Varying a nanobody against a putative transcriptional regulator from Desulfovibrionaceae

A single tryptophan stood out on the target, a broad aromatic surface in a site otherwise built from small and aliphatic residues with a few charges. The target was the putative transcriptional regulator from Desulfovibrionaceae, or perhaps one domain of it. The binder was a nanobody, which reached the site with its three variable loops, CDR1 to CDR3. All structures and binding effects described here were computed, and none was measured.

Target sequence: MQSSIPTNLTHLSRQERLRIWMQRKGITFTALARELDVTPNAVSKLCHQSTMPTRRHAALLGLGVPVELLPTPCDLKTGPKPRVQQSQPE
Starting nanobody, the first reference: QVQLVESGGGLVQPGGSLRLSCAASRSLSRVIRMGWYRQAPGKERESVASHTVLLGSDYADSVKGRFTISRDNAKNTVYLQMNSLKPEDTAVYYCTTVRADEVEPSWGQGTQVTVSS

In silico complex, binder last:
Amino acid sequence: MQSSIPTNLTHLSRQERLRIWMQRKGITFTALARELDVTPNAVSKLCHQSTMPTRRHAALLGLGVPVELLPTPCDLKTGPKPRVQQSQPE
Amino acid sequence: QVQLVESGGGLVQPGGSLRLSCAASRSLSRVIRMGWYRQAPGKERESVASHTVLLGSDYADSVKGRFTISRDNAKNTVYLQMNSLKPEDTAVYYCTTVRADEVEPSWGQGTQVTVSS
């Protein structure tokens, strides 16, 4: 189900404005994903939805993403699908 | 929890310099944002300087060109270099860090800076 605004009178969606902001700042989803310890696809998906978990929202704000470019924080449990932990060197 | 302890404050004349230090009890490697806030008597706490791992440093207009935030990962320490100090810089300065694996920022206890002739 697409969670877009029922009537869109703007030229650019929130997601399009996020991508433009990222391009201007030189930030990629890969870079955001590294800081959040998730995959780039997971961050992209989180940012396309209408809501995101409060912890992720707080981290993206901490990374400097403008609040108006992020989904609404919401802690509804939808199921545990954690990323597989990989071993890391010290 | 991360413990942050500020030091380096004191009394200094206008035009002088101070370097504030903020020792962290845990590695800074997971810190995604670090910052310095200040609070003068009777005023609200305000951001002075911040550094975000992906965006770099940002400063309040009132301190741009005079203050520099930095860090030394080997010492787990965040710094604020304050030059050309003015009486309006008088405040308690607080160090703060945001870690990727925690929801809430960590704060230090504060260090007093007094700029007076």

Numbering ran sequentially along each chain. The tryptophan was the target's W21. Near it in the site were K25, I27 and G64, then L63, G62, A59 and A58, with E35 and R55 supplying opposite charges.

1. The first variant carried V to F at position 53 and L to V at position 55, both in CDR2. V53 had packed against the target's E35, and L55 against W21, K25, I27 and G64. Against the reference, this variant lost on predicted affinity. The model settled on no reliable placement, so the new contacts could not be read. Valine's shorter side chain may have filled the space beside W21 less well, but the two substitutions were not separated.

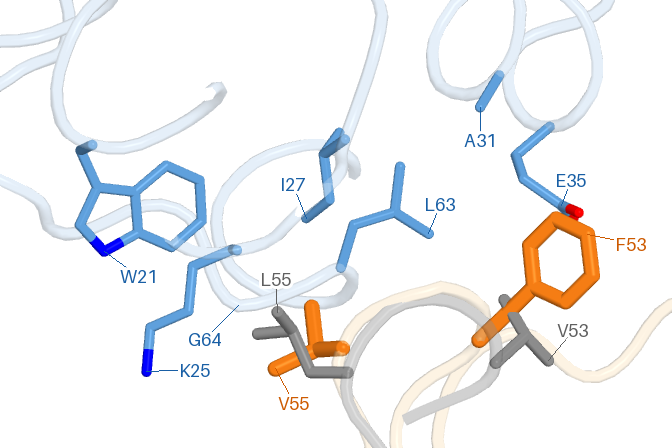
L to V at position 55 and V to F at position 53, laid onto the earlier design's pose, with old side chains gray, new ones orange and the target's W21, K25, I27, A31, E35, L63 and G64 blue. The close-ups each come from a single predicted structure, whose polar contacts are dashed; the description keeps to bonds found in a majority of the models.

2. Next came D to E at position 58, at the far end of CDR2, where the aspartate had made no steady contact with the target. After D to E at position 58, the binder was predicted to bind more loosely. No trustworthy pose emerged, and with no contact there to begin with, the interface did not explain the result. Both residues are acidic, so charge gave no clue either.

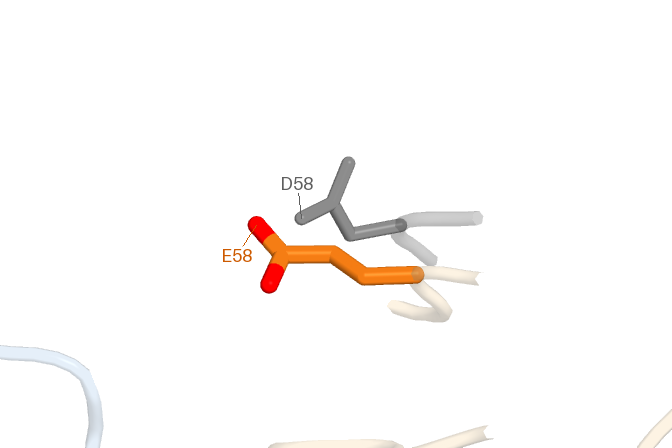
D to E at position 58, old side chain gray and new one orange, with no target residue close enough to be drawn.

3. This variant paired R to V at position 33, in CDR1, with L to V at position 55. R33 had packed on the target's G62, and L55 had its contacts around W21. R33V with L55V versus the reference, predicted binding: advantage to the reference. Again the modelled pose was too uncertain to show what replaced those contacts. The loss of leucine's bulk at 55 was a possible cause, though the change at 33 came with it.

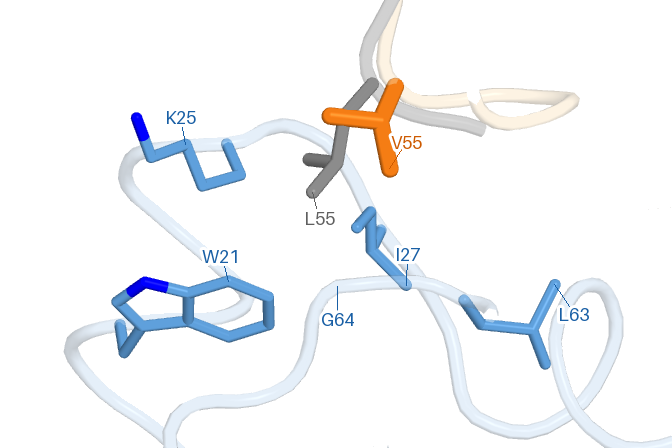
L to V at position 55, laid onto the earlier design's pose, with the target's W21, K25, I27, L63 and G64.

4. Here R to H at position 33 was combined with V to R at position 53. The old arginine had rested on the target's G62, the old valine on E35. For this variant, we'd have expected binding to be weaker than the reference's. The prediction gave no dependable view of either new side chain. An arginine at 53 could in principle have attracted the acidic E35, but it also brought positive charge toward R34, and the contacts could not settle the matter.

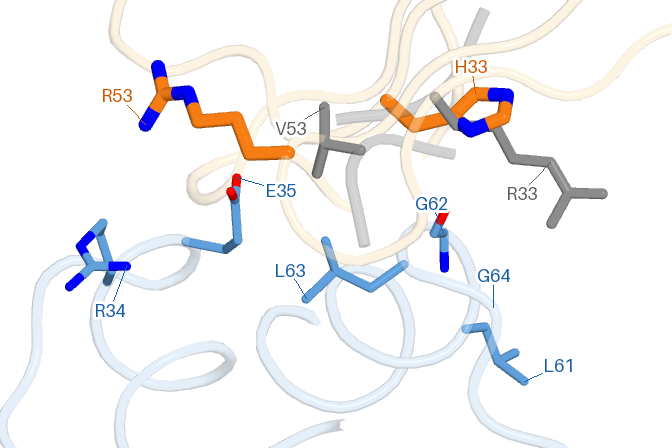
R to H at position 33 and V to R at position 53, with the target's R34, E35, L61, G62, L63 and G64.

5. The next pair was R to N at position 33 and V to F at position 98, the latter in CDR3. R33 had packed on the target's G62, while V98 had touched nothing steadily. The predicted affinity conferred by R33N with V98F exceeded that of the reference. N33's side chain now hydrogen-bonded to the backbone of G62, and F98 packed on A58, A59 and G62. A flat, nonpolar ring probably suited those small residues, though the credit could not be divided. Both substitutions were carried forward into the new reference.

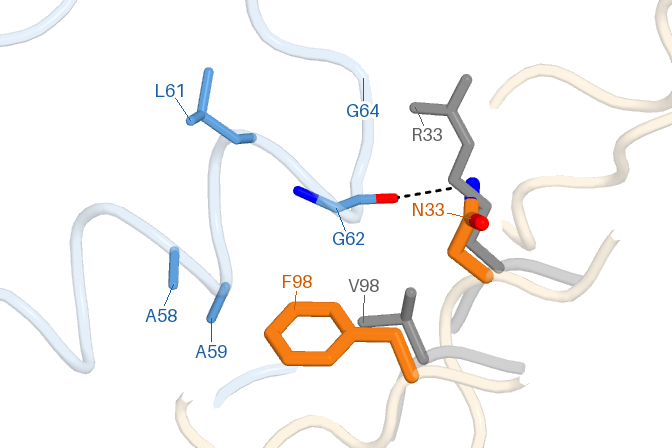
R to N at position 33 and V to F at position 98, with the target's A58, A59, L61, G62 and G64.

6. On that reference, R to Y at position 30 in CDR1 was joined by F to W at position 98. R30 had made only glancing contact with the target's R34, E35, L36 and D37, and F98 had covered A58, A59 and G62. Change: R30Y with F98W. Predicted effect on the binder's hold on the target: much looser. Y30 found no steady partner, while W98 gained L61 but gave up A59. The larger ring may have fitted the small residues less well, and the arginine's charge was lost too.

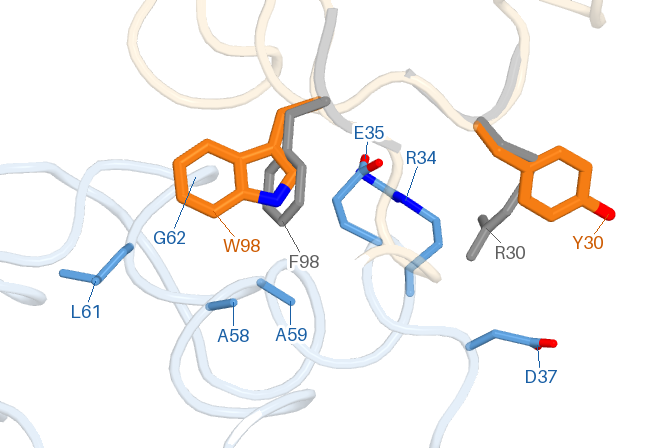
F to W at position 98 and R to Y at position 30, with the target's R34, E35, D37, A58, A59, L61 and G62.

7. This variant had R to L at position 30 and A to S at position 100, in CDR3. R30 had brushed the stretch from R34 to D37, and A100 had lightly met E35 and A59. Against the reference, the variant lost on predicted affinity. S100's side chain gained a hydrogen bond to the backbone of E35, yet L30 held nothing steadily. Losing a positive charge near the acidic E35 and D37 may have cost more than the new bond returned.

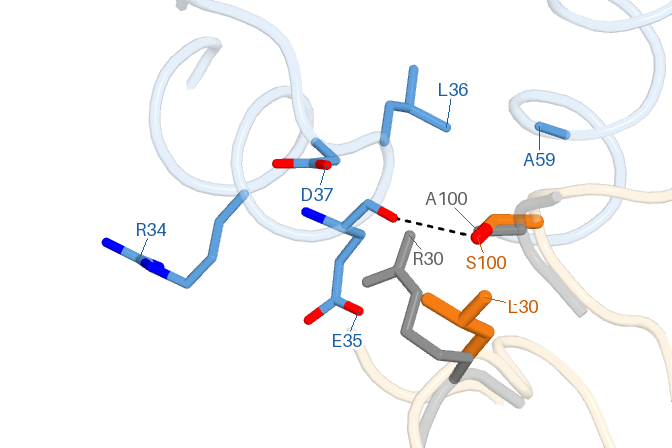
A to S at position 100 and R to L at position 30, with the target's R34, E35, L36, D37 and A59.

8. I to W at position 32, in CDR1, was tried with V to Y at position 103, in CDR3. I32 had packed on the target's A59, G62 and L63, and V103 on R55. After I32W with V103Y, the binder was predicted to bind about as before. W32 kept its old contacts, added L36 and both packed on and hydrogen-bonded to E35; Y103 stayed on R55. But N33 lost its bond to G62's backbone and F98 its contact with A59, losses that may have offset the gains. The reference was kept.

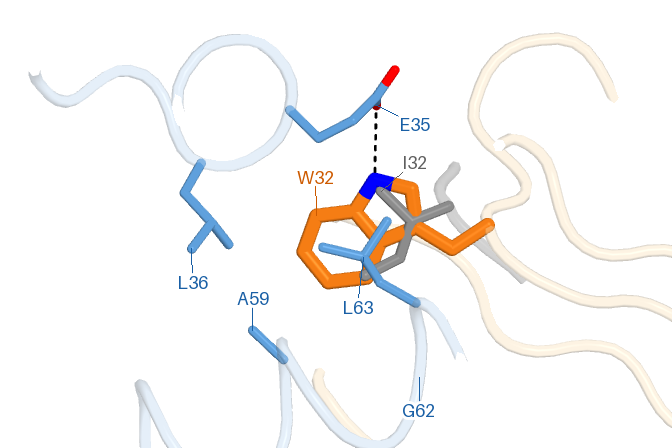
I to W at position 32, with the target's E35, L36, A59, G62 and L63.

9. L to S at position 55 came with F to I at position 98. In the reference, L55 had packed on the target's K25, I27 and G64, and F98 on A58, A59 and G62. L55S with F98I versus the reference, predicted binding: a large advantage to the reference. The computed pose was too unsure to interpret. Serine is small and polar, a poor substitute for leucine on a greasy patch, and isoleucine lacks phenylalanine's ring; either could have contributed.

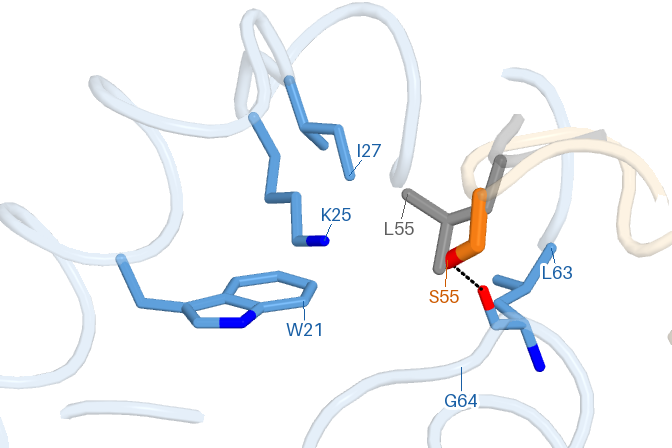
L to S at position 55, with the target's W21, K25, I27, L63 and G64.

10. One substitution stood alone here: T to Y at position 52, in CDR2. T52 had packed only on the target's L63. For the T52Y variant, we'd have expected binding to be far stronger than the reference's. Y52 held L63 and extended onto G62 and G64. Its broad aromatic ring probably covered more of this small-residue surface than threonine could. Y52 was carried forward.

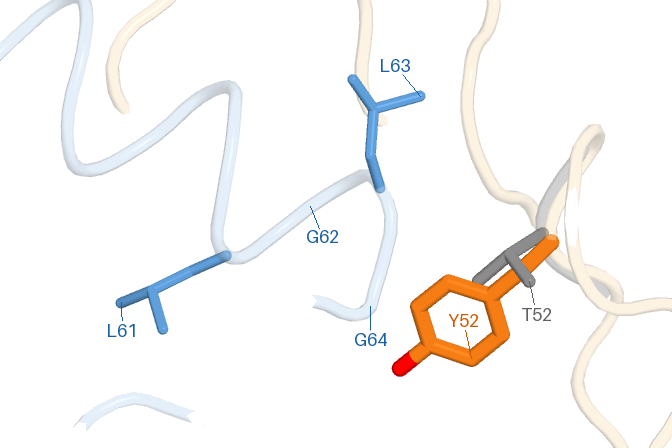
T to Y at position 52, with the target's L61, G62, L63 and G64.

11. N to A at position 33 was paired with D to E at position 101, in CDR3. N33 had hydrogen-bonded to the backbone of the target's G62, and D101 had only grazed R55. The predicted affinity conferred by N33A with D101E trailed that of the reference by a wide margin. A33 merely skimmed G62, and E101 still grazed R55. Alanine has no polar side-chain group to replace the lost bond, which was the likelier cause, though not an isolated one.

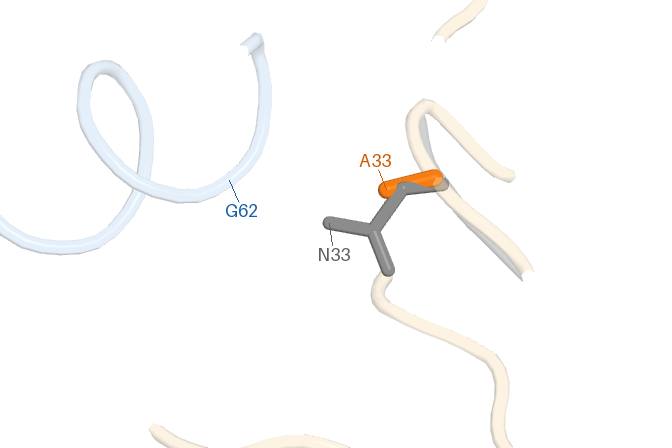
N to A at position 33, with the target's G62.

12. Two neighbors in CDR3 changed together: E to V at position 102 and V to Y at position 103. E102 had made slight contact with the target's A58, and V103 had packed on R55. Change: E102V with V103Y. Predicted effect on the binder's hold on the target: neither tighter nor looser, to a close approximation. V102 made no steady contact, while Y103 remained on R55. So little changed at the interface that a near tie was unsurprising. The reference stood.

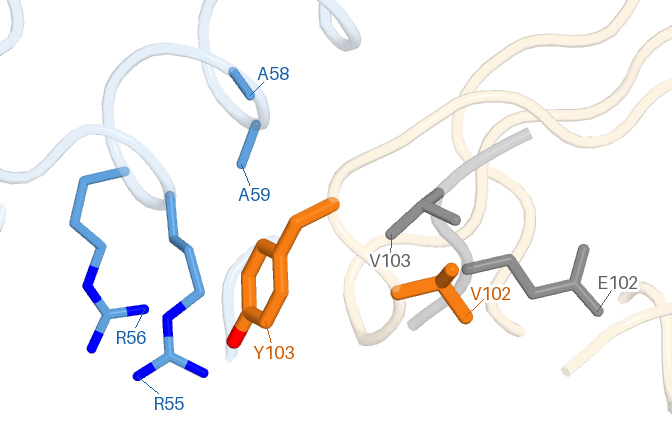
V to Y at position 103 and E to V at position 102, with the target's R55, R56, A58 and A59.

13. L to F at position 55 was tested by itself. L55 had packed on the target's W21, K25, I27 and G64. Against the reference, the L55F variant lost heavily on predicted affinity. F55 kept every one of those contacts and added L63, so the contact list did not explain the loss. Phenylalanine's bulkier, rigid ring may simply have been too large for the space.

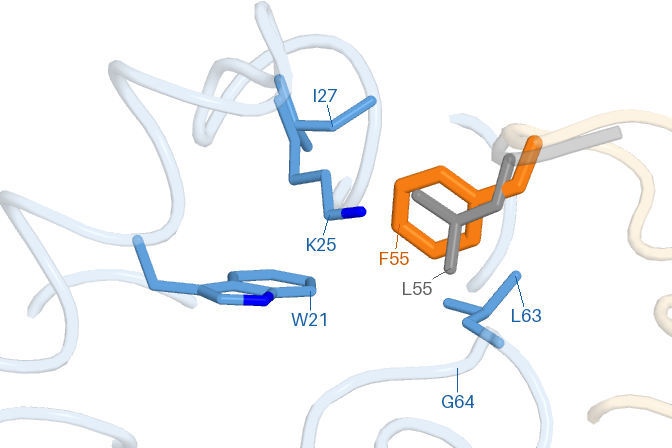
L to F at position 55, with the target's W21, K25, I27, L63 and G64.

14. Y to T at position 52 restored the starting residue there, alongside V to E at position 103. Y52 had covered the target's G62, L63 and G64, and V103 had packed on R55. After Y52T with V103E, the binder was predicted to bind much more loosely. The new contacts could not be read with confidence. Losing the tyrosine ring fitted the earlier result for T52Y alone, whereas E103's share remained unknown.

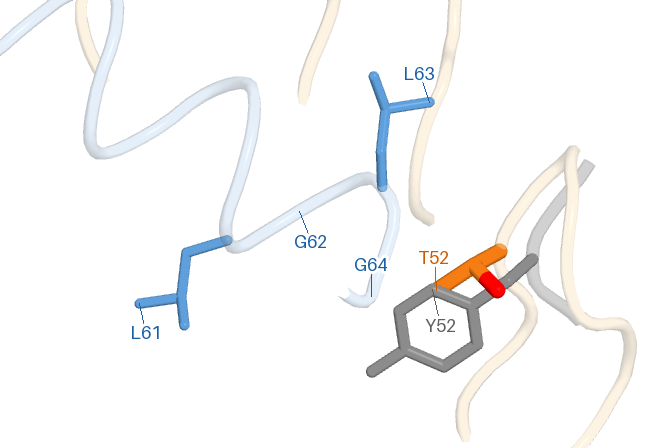
Y to T at position 52, with the target's L61, G62, L63 and G64.

15. In CDR1, I to Y at position 32 was combined with M to Y at position 34. I32 had packed on the target's A59, G62 and L63; M34 had made no steady contact. I32Y with M34Y versus the reference, predicted binding: advantage to the variant. Y32 retained the old contacts and added E35 and L36, while Y34 still touched nothing steadily. The larger aromatic side chain at 32 probably helped, but any contribution from 34 was not separated. Both tyrosines were carried forward.

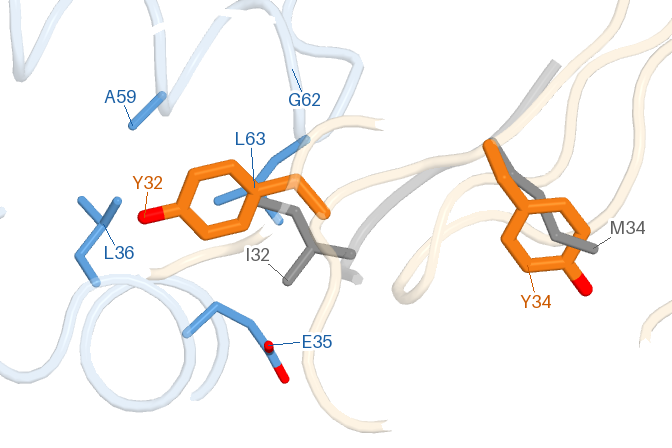
I to Y at position 32 and M to Y at position 34, with the old binder laid onto the new pose and the target's E35, L36, A59, G62 and L63.

16. L to S at position 54, in CDR2, accompanied F to I at position 98. L54 had packed on the target's I27, A31, L32, E35 and L63, and F98 on A58, A59 and G62. For this variant, we'd have expected binding to be far weaker than the reference's. No convincing pose was available. Small, polar serine was ill suited to L54's largely nonpolar surroundings, although the loss of the ring at 98 may have counted as well.

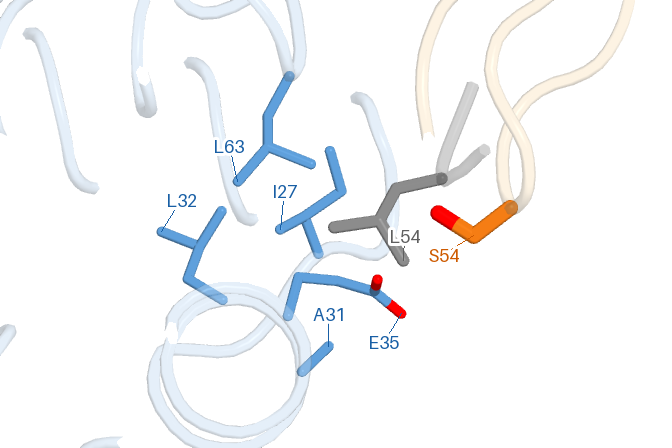
L to S at position 54, laid onto the earlier design's pose, with the target's I27, A31, L32, E35 and L63.

17. R to K at position 30 was made with Y to H at position 52. In the current reference, R30's side chain hydrogen-bonded to the backbone of the target's E35, and Y52 packed on G62, L63 and G64. The predicted affinity conferred by R30K with Y52H fell far short of the reference's. The modelled contacts were unreliable. Lysine preserved the positive charge, so charge alone was evidently not enough; histidine's smaller, more polar ring may have covered the surface less well.

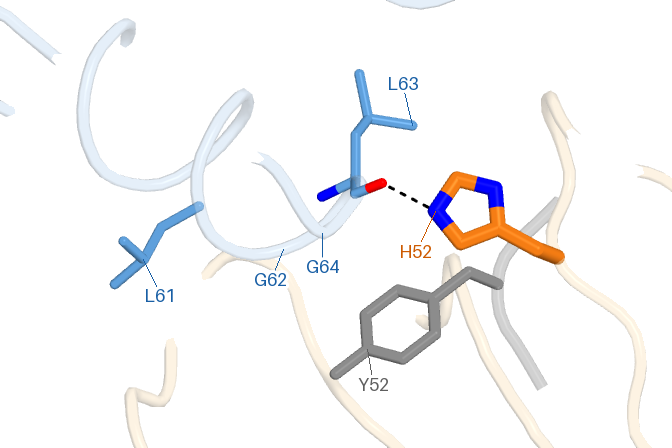
Y to H at position 52, with the target's L61, G62, L63 and G64.

18. N to L at position 33 was joined by L to T at position 55. N33 had hydrogen-bonded to the backbone of the target's G62, and L55 had packed on W21, K25, I27 and G64. Change: N33L with L55T. Predicted effect on the binder's hold on the target: much looser. The binder shifted in its modelled pose. L33 packed on G62 without the hydrogen bond, T55 kept only I27, and L54 lost its own contact with I27. Threonine's smaller, more polar side chain probably served poorly beside W21, with the lost bond a second candidate.

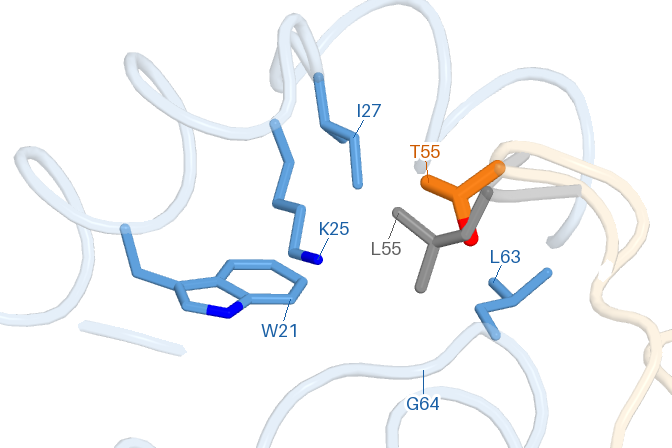
L to T at position 55, with the target's W21, K25, I27, L63 and G64.

The best design overall was therefore the variant that brought in Y32 and Y34, on top of N33, F98 and Y52. It was predicted to bind far more tightly than the starting nanobody.

Final nanobody: QVQLVESGGGLVQPGGSLRLSCAASRSLSRVYNYGWYRQAPGKERESVASHYVLLGSDYADSVKGRFTISRDNAKNTVYLQMNSLKPEDTAVYYCTTFRADEVEPSWGQGTQVTVSS

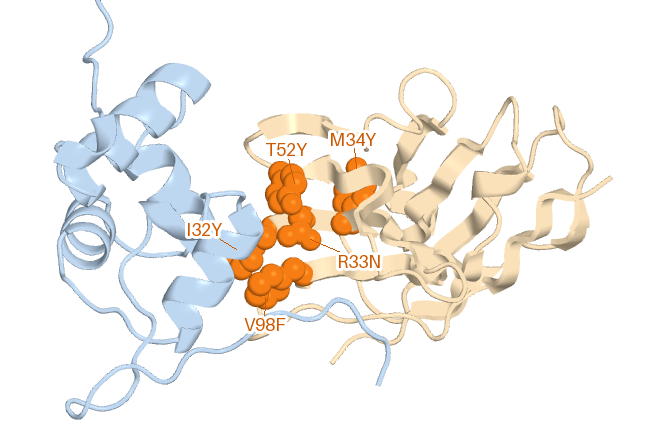
The whole final complex, target pale blue and binder pale orange, with the side chains that differ from the start shown as orange spheres.

What did this target want from a binder? The predictions favored a tyrosine at 52 against G62, L63 and G64; that was the clearest lesson, because the substitution was tested alone. They favored leucine at 55 beside W21, K25 and I27. Phenylalanine alone was much worse there, and every variant with valine, serine or threonine also lost, though always with a second change. Leucine at 54 appeared to suit the nonpolar pocket of I27, A31, L32 and L63, on the evidence of one paired variant.

Other preferences were less certain. Asparagine at 33, able to bond to G62's backbone, and phenylalanine at 98, on A58, A59 and G62, arrived together, and later replacements of either lost in combination with other changes. Tyrosine at 32 looked favorable, with 34 unresolved. Arginine at 30 was best left alone, as was valine at 53, next to E35. Position 103, on R55, seemed to accept valine or tyrosine. Even D58, without a steady contact, was predicted to be better kept.

The predictions thus favored fitted aromatic rings over the small residues, leucines beside W21 and I27, and a polar side chain facing G62's backbone. They advised against small polar replacements at the leucines, and against assuming that a larger side chain, or a longer contact list, meant a tighter hold.